The target was an SH2 domain-containing protein.

Target sequence: MVMEGFNIDYLGNWNAMNSHDVYKEKWFHGKISRDEAELLLHHSGDFLVRESAKIPGQFILSGRYKDQYKHLLLVDPEGIIRTKDYEFDSIQHLISYHKSGNIPIVSADSELLLQTPVLRSK

Starting nanobody (VHH), numbered sequentially along the chain: EVQLVESGGGLVQPGGSLRLSCAASGRTSSIVLMGWFRQAPGQEREFVALIIWRGNRTDYSDSAKGRFTISRDNAKNTVYLQMNSLKPEDTGVYFCAAELFGSDTDFYWGQGTQVTVSS

Predicted structure:
């Protein structure tokens, strides 16, 4: 659904959150390694998204919470962008939902809060 | 959350063939890829082959290309490594690996199976 006045493609600024192009997001770091991502995660709540070098179309959420690093695949075996409990239509939606709502991402063995995106220097 | 059991290793002469198997059990519906790594004495574990569950895309190390073929069983949850034209340099312990959705991205590992290529 297109929202008038705020989220309109033909008026020039709506598209940033509606874009499926994760590569434009400042919290996206490309194909950096697990180790490189951990060097960028300095504080609890820091997070970034990176692209799997092994699996085309796979994205990895890398975060630090309670002094633990966690790296979670965001695309399931059927190609659906999701967490354990919810499906999303884009990586951007998944990130926005959890960050804006202060909603933890719960996996089988971990919990992450998305508080501070680590932004690409570029 | 997944257990991996390798089989099919053994002693074979140069130029021979072996077929390795890896059966997965547990949270198998979460598997996004499986593959094979190997480790020779005194060396680090190195990549051999992988198969990505969605689309069945395969990838191989340079040393495996043209000689080894990774495949999966139609009943799923089992992968094979067909190794042809074996060389003494292929000697090592071969480990099955799996990456799962819903857990941290670390590989789950099998126990390994010994492959020895020797006259």
């Amino acid at each position: 659904m297109v929202m008038e006045g705020f989220n309109i493609d033909y008026l020039g600024n709506w598209n940033a959150m509606n874009s499926h192009d994760v590569y434009k997001e400042k919290w996206f770091h490309g194909k950096i390694s697990r180790d490189e991502a951990e060097l960028l995660l300095h504080h609890s709540g820091d997070f970034l998204v990176r692209e799997s070098a092994k699996i085309p179309g796979q994205f990895i959420l890398s975060g630090r919470y309670k002094d633990q690093y966690k790296h979670l695949l965001l695309v399931d075996p059927e190609g659906i962008i999701r967490t354990k409990d919810y499906e999303f239509d884009s990586i951007q939606h998944l990130i926005s939902y959890h960050k804006s709502g202060n909603i933890p991402i719960v996996s089988a063995d971990s919990e992450l809060l998305l508080q501070t995106p680590v932004l690409r220097s570029k | 959350e997944v257990q991996l059991v390798e089989s099919g290793g053994g002693l074979v002469q140069p130029g021979g063939s072996l077929r390795l198997s890896c059966a997965a059990s547990g949270r198998t519906s979460s598997i996004v890829l499986m593959g094979w790594f190997r480790q020779a004495p005194g060396q680090e574990r190195e990549f051999v082959a992988l198969i990505i569950w969605r689309g069945n895309r395969t990838d191989y190390s340079d040393s495996a290309k043209g000689r080894f073929t990774i495949s999966r069983d139609n009943a799923k949850n089992t992968v094979y490594l067909q190794m042809n034209s074996l060389k003494p340099e292929d000697t090592g312990v071969y480990f099955c690996a799996a990456e799962l959705f819903g857990s941290d991205t670390d590989f789950y590992w099998g126990q390994g199976t010994q492959v020895t290529v020797s006259s």

Every structure and binding outcome described here came from computation, not from experiment.

The first variant carried Ile52→Phe in the nanobody's CDR2, where the isoleucine rested against target Ile55. Applied to the starting design, the mutation yielded a far looser predicted binder. The complex could not be modelled with confidence, so it is only an inference that the ring was too bulky for this spot. The starting sequence remained the working design.

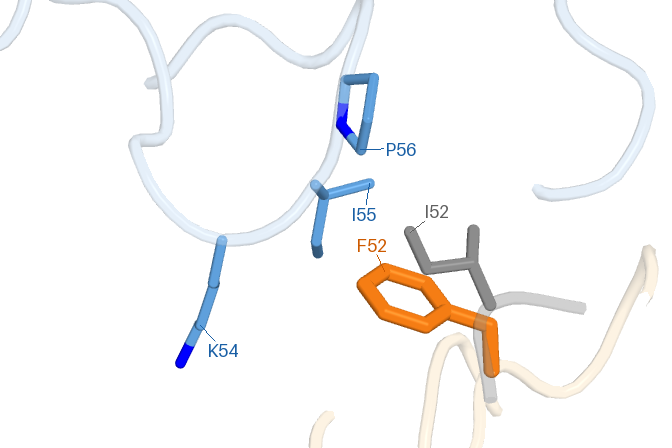
Ile52→Phe beside target Lys54, Ile55 and Pro56, with the old side chain in gray, the new one in orange and target residues in blue. Only one of the repeated predictions is pictured each time, with dashes for its possible hydrogen bonds; the text goes by what most predictions agree on, which may be fewer bonds.

Asp104→Tyr and Asp106→Tyr replaced two CDR3 acids that each formed a salt bridge with target Arg34; Asp104 also hydrogen-bonded to the backbone of target His71. Together, the mutations were predicted to be highly detrimental to binding, and they were dropped. No reliable binding geometry emerged. Losing both negative charges beside the arginine was a plausible cause, though the added bulk may also have mattered.

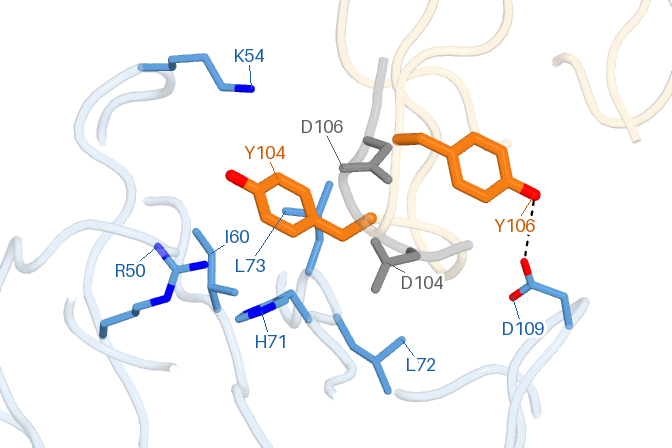
Asp104→Tyr and Asp106→Tyr among target Arg50, Lys54, His71 and Leu73.

The next variant paired Arg54→Lys in CDR2 with Asp104→Gln. Binder Arg54 lay against target Glu78 and Gly79, while Asp104 engaged target Arg34 and His71. The computed call was worse, and the working design stood. The new lysine kept the Gly79 contact and hydrogen-bonded to the Glu78 backbone, but the glutamine only leaned on target Lys70. The lost salt bridge and hydrogen bond at position 104 seemed the likelier cost, although neither mutation was tried alone.

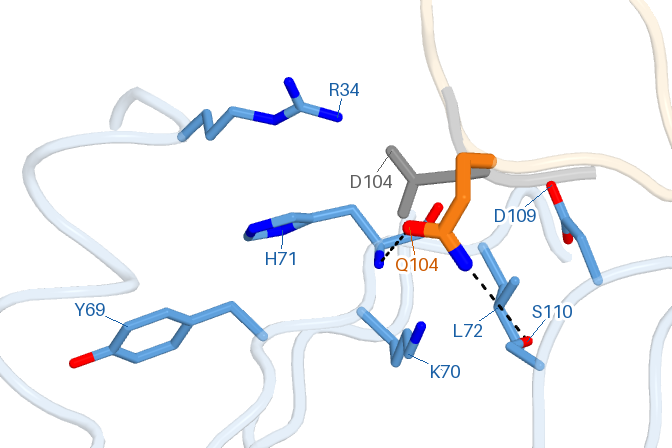
Asp104→Gln with target Arg34, Lys70 and His71.

Val32→Leu in CDR1 came with Thr105→Asn in CDR3. Val32 touched target Ile55, Leu73 and Pro77. Thr105 ran along the target strand from His71 to Leu73, pairing backbones with His71 and hydrogen-bonding to target Arg34. Under these mutations, predicted affinity went down sharply, and neither was kept. The model gave no dependable placement. Both original residues were small and β-branched, a shape that may have suited the close fit around target Leu73.

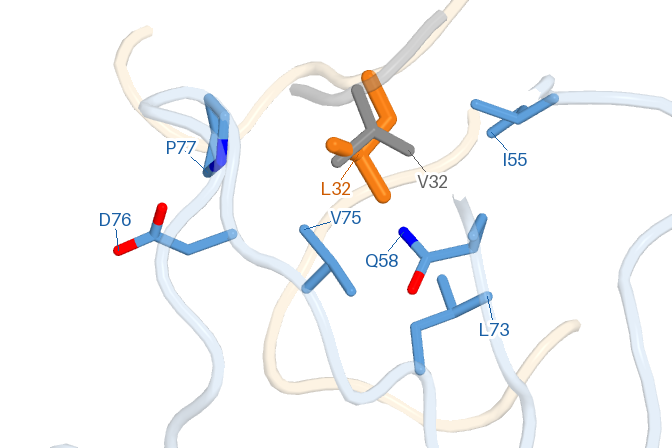
Val32→Leu near target Ile55, Leu73 and Pro77.

Ile31→Asp changed a CDR1 residue that just grazed target Pro77, and Asp106→Trp changed one of the salt-bridge partners of target Arg34. In the working design, the pair greatly reduced predicted binding and was set aside. The new contacts were too uncertain to read. Trading an acid for a large ring beside the arginine could explain the result, but so could the new charge in CDR1.

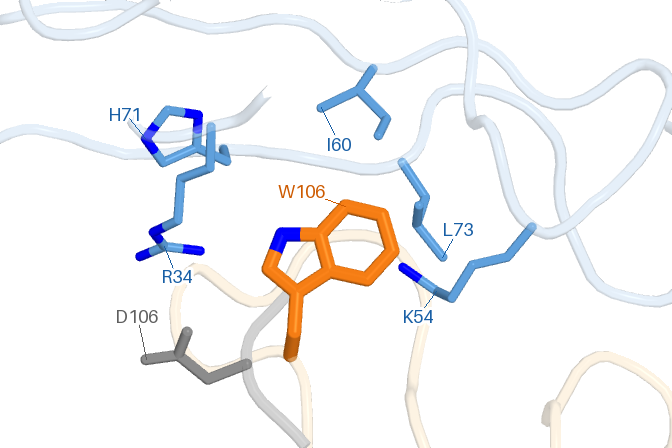
Asp106→Trp laid onto the earlier design's pose, with target Arg34, Lys54 and His71.

Ser30→Ala in CDR1 and Ser103→Ile in CDR3 altered two residues on the fringe of the interface. Ser30 brushed target Pro77, and Ser103 made glancing contact with target His71, Leu72 and Ala108. This variant was a far weaker predicted binder than the working design and was discarded. It had no trustworthy pose, and such light original contacts did not explain so large a loss.

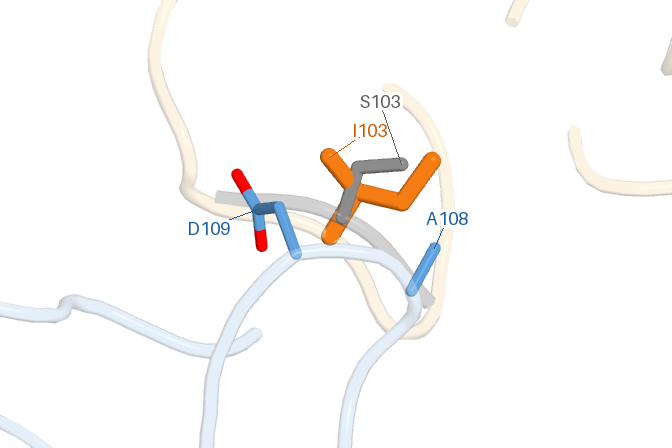
Ser103→Ile next to target Ala108 and Asp109.

Val32→Thr and Ile52→Arg changed two binder residues that shared target Ile55, with the valine also reaching target Leu73 and Pro77. Applied together, they yielded a much looser binder in the prediction and were not carried forward. The variant could not be placed reliably. Putting a hydroxyl and a charge against a nonpolar patch was probably unfavorable, though the earlier variants at these positions suggested that size and shape mattered too.

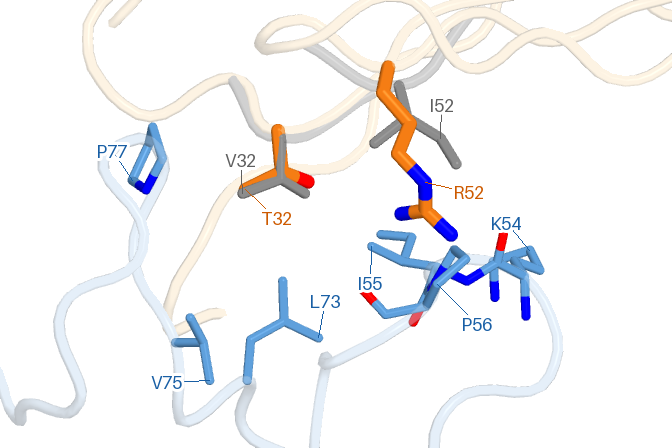
Val32→Thr and Ile52→Arg laid onto the earlier design's pose, around target Ile55, Leu73 and Pro77.

Asp106→Phe was tried alone, at the CDR3 position that formed a salt bridge with target Arg34. It was predicted to be detrimental to binding, so the aspartate stayed. Although the resulting pose was uncertain, this variant isolated position 106. Along with the tyrosine and tryptophan variants, it suggested that an aromatic ring was a poor substitute for a negative charge beside this basic part of the target.

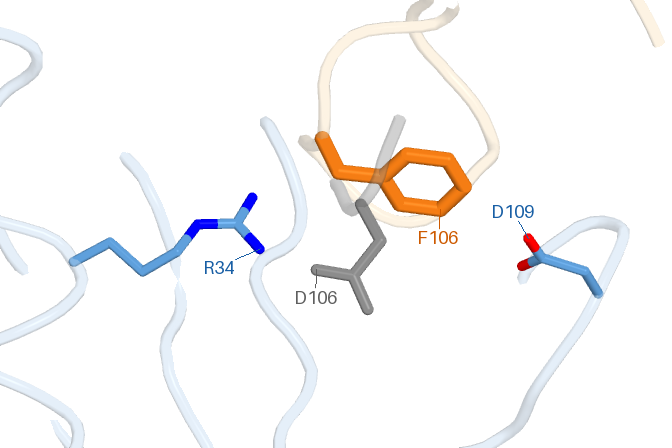
Asp106→Phe with target Arg34 and Asp109.

Arg54→Lys returned, this time with Phe101→His in CDR3. Binder Arg54 contacted target Glu78 and Gly79, and Phe101 sat against target Arg82 and the whole stretch from Leu73 to Pro77. The computed call was far worse, leaving the working design unchanged. No credible complex was obtained. Histidine is smaller and more polar than phenylalanine and may have covered that largely nonpolar surface poorly, though a cost from the lysine could not be excluded.

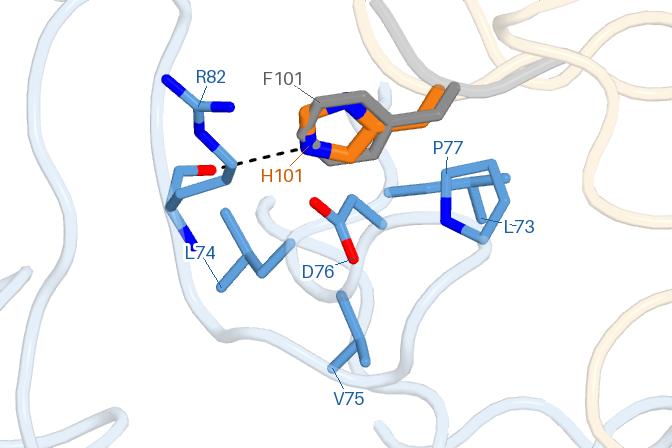
Phe101→His against target Leu73 through Pro77 and Arg82.

Arg57→Tyr in CDR2 was combined with Phe101→Trp. Arg57 rested on target Pro56, and Phe101 occupied the surface formed by target Leu73 through Pro77 and Arg82. Under these mutations, predicted affinity went up, and the variant became the working design. Tyr57 kept the proline contact. Trp101 gave up target Leu74 and Val75 but reached Thr83 and hydrogen-bonded to the Leu73 backbone. The indole, a broad nonpolar ring with a hydrogen-bond donor, plausibly suited this site, but its share of the gain could not be separated from the tyrosine's.

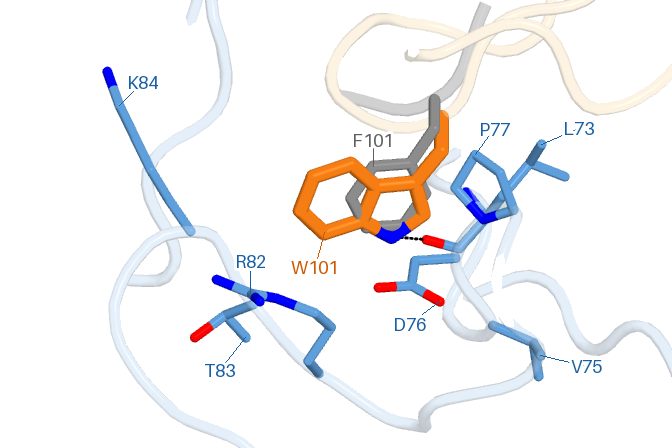
Phe101→Trp among target Leu73, Pro77, Arg82 and Thr83.

Thr105→Tyr altered the CDR3 residue that lay along target His71 to Leu73 and hydrogen-bonded to target Arg34 and the His71 backbone. In the new working design, the mutation severely reduced predicted binding and was rejected. The model did not settle on a convincing arrangement. As with the earlier asparagine, a larger side chain lacking threonine's β-branch may have fitted badly where the two backbones ran close together.

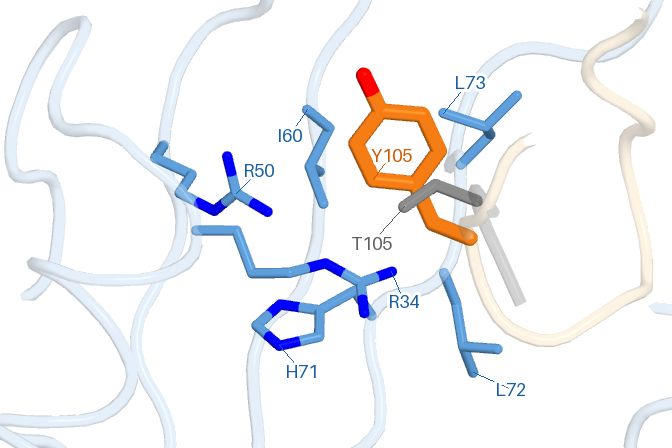
Thr105→Tyr near target Arg34, His71, Leu72 and Leu73.

Gly102→Leu added a side chain at a CDR3 position whose backbone hydrogen-bonded to that of target Ala108. This variant was predicted to be a stronger binder than the working design and replaced it. Leu102 paired its backbone with target Leu73 instead and touched Thr83. Neighboring Trp101 moved its hydrogen bond from the backbone of target Leu73 to that of Arg82 and picked up Leu74 and Val75. Meanwhile, binder Val32 lost target Leu73, and binder Tyr57 lost target Pro56. The gain belonged to this one mutation, and probably reflected both added nonpolar contact and a reseating of CDR3 along the target strand.

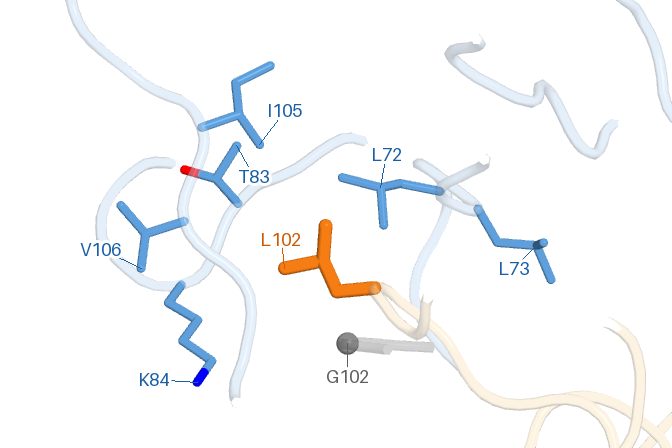
Gly102→Leu with target Leu72, Leu73 and Thr83.

Ser103→Arg and Asp104→Glu changed adjacent CDR3 residues. Ser103 only skimmed target His71 and Leu72, while Asp104 by now formed its salt bridge with target Lys70 and still bonded to the His71 backbone. Under the pair, predicted affinity went down, and neither was adopted. Glu104 preserved the aspartate's interactions, Arg103 touched target Ala108, and binder Thr105 gained contacts with target Ile60 and His71, including a backbone hydrogen bond. However, binder Val32 lost target Ile55, and binder Asp106 lost a salt bridge it had formed with target Lys54. The longer side chains may have shifted the loop, but these mixed changes did not clearly explain the result.

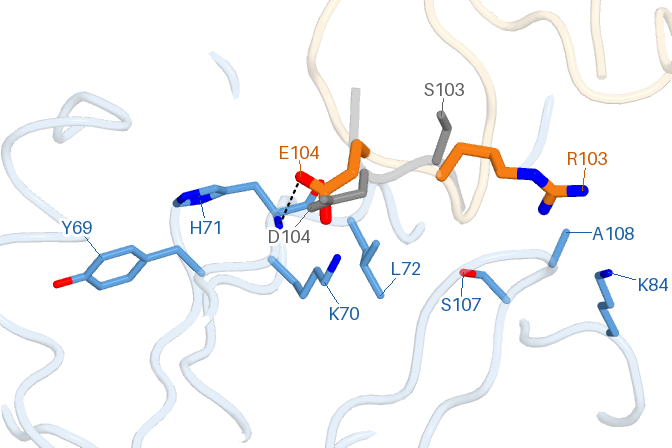
Ser103→Arg and Asp104→Glu beside target Lys70, His71 and Ala108.

Ile31→Asp was paired with Leu33→Tyr, both in CDR1. Ile31 had only a faint contact with target Pro77, whereas Leu33 pressed against target Ile55. In the working design, these mutations reduced predicted binding steeply and were dropped. No pose was firm enough to interpret. An aromatic ring may have crowded Ile55, as suspected at binder position 52, but Ile31→Asp had now appeared in two large losses and could equally have been responsible.

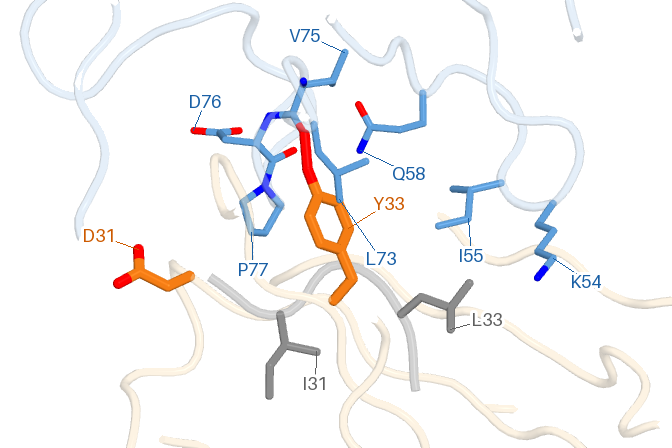
Ile31→Asp and Leu33→Tyr near target Lys54, Ile55 and Pro77.

Arg54→Pro in CDR2 came with Asp106→Glu in CDR3. Binder Arg54 then touched target Leu11, Glu78 and Gly79 and hydrogen-bonded to the Glu78 backbone; Asp106 lay against target Arg34 while forming a salt bridge with target Lys54. Applied to the working design, the mutations yielded a tighter predicted binder, and both were kept. Pro54 nestled against target Pro77, Glu78 and Gly79, and Glu106 made its salt bridge with Arg34. Binder Trp53 gained target Pro77 and Tyr57 regained target Pro56, while binder Val32 and Glu99 lost contact with target Ile55 and Leu73, respectively. Proline may have stiffened CDR2 against the target loop, and glutamate, unlike the aromatics tried at 106, kept the charge while adding reach. Neither effect was isolated.

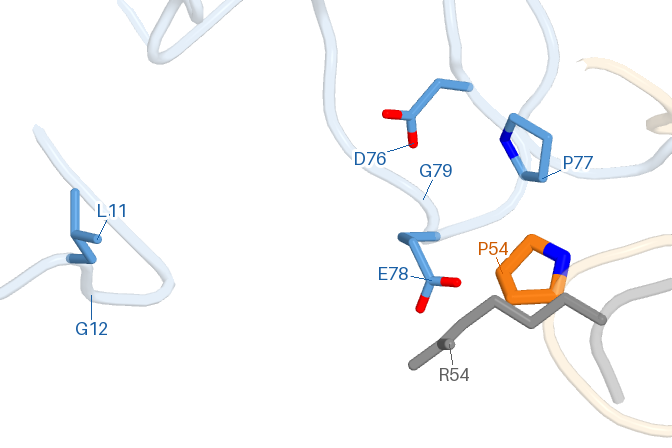
Arg54→Pro with target Leu11, Pro77, Glu78 and Gly79.

That variant was the best overall and was predicted to bind far better than the starting nanobody, with a confidently modelled interface. It carried Arg54→Pro, Arg57→Tyr, Phe101→Trp, Gly102→Leu and Asp106→Glu.

Final sequence: EVQLVESGGGLVQPGGSLRLSCAASGRTSSIVLMGWFRQAPGQEREFVALIIWPGNYTDYSDSAKGRFTISRDNAKNTVYLQMNSLKPEDTGVYFCAAELWLSDTEFYWGQGTQVTVSS

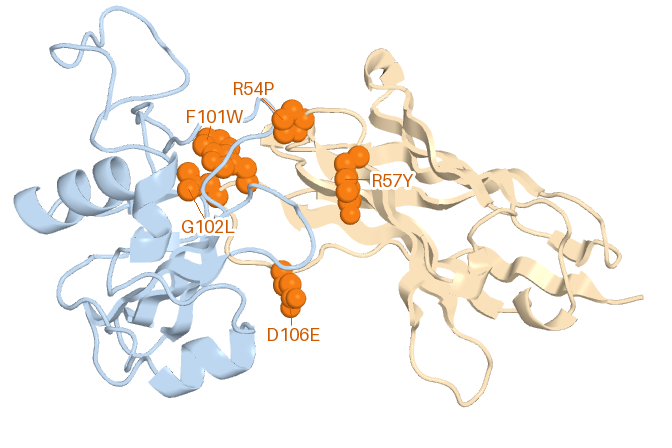
The whole final complex, with the target in pale blue, the binder in pale orange and the side chains that differ from the start as orange spheres.

The predictions favored a CDR3 with a nonpolar center and acidic flanks. At the center, a large aromatic at binder position 101 covered target Leu74 to Pro77, Arg82 and Thr83. Leucine at 102, the only gain traced to a single mutation, touched target Leu72, Thr83 and Ser107 and paired backbones with Leu73. Around them, binder Glu99, Asp104 and Glu106 met target Lys54, Lys70 and Arg34, respectively, with binder Phe107 also resting on that Lys54. In the other loops, the favored arrangement kept aliphatic Leu33 and Ile52 on target Ile55, set Val32, Trp53 and Pro54 against target Pro77, and placed Tyr57 on target Pro56.

The clearest things to avoid were aromatic rings at binder positions 52, 105 and 106, each predicted to weaken binding on its own, although Thr105 was no longer among the main contacts in the final model. Evidence from paired mutations was less certain, but it argued against histidine at 101, replacing Ser103 or Asp104, and adding bulk or polarity at positions 31 to 33.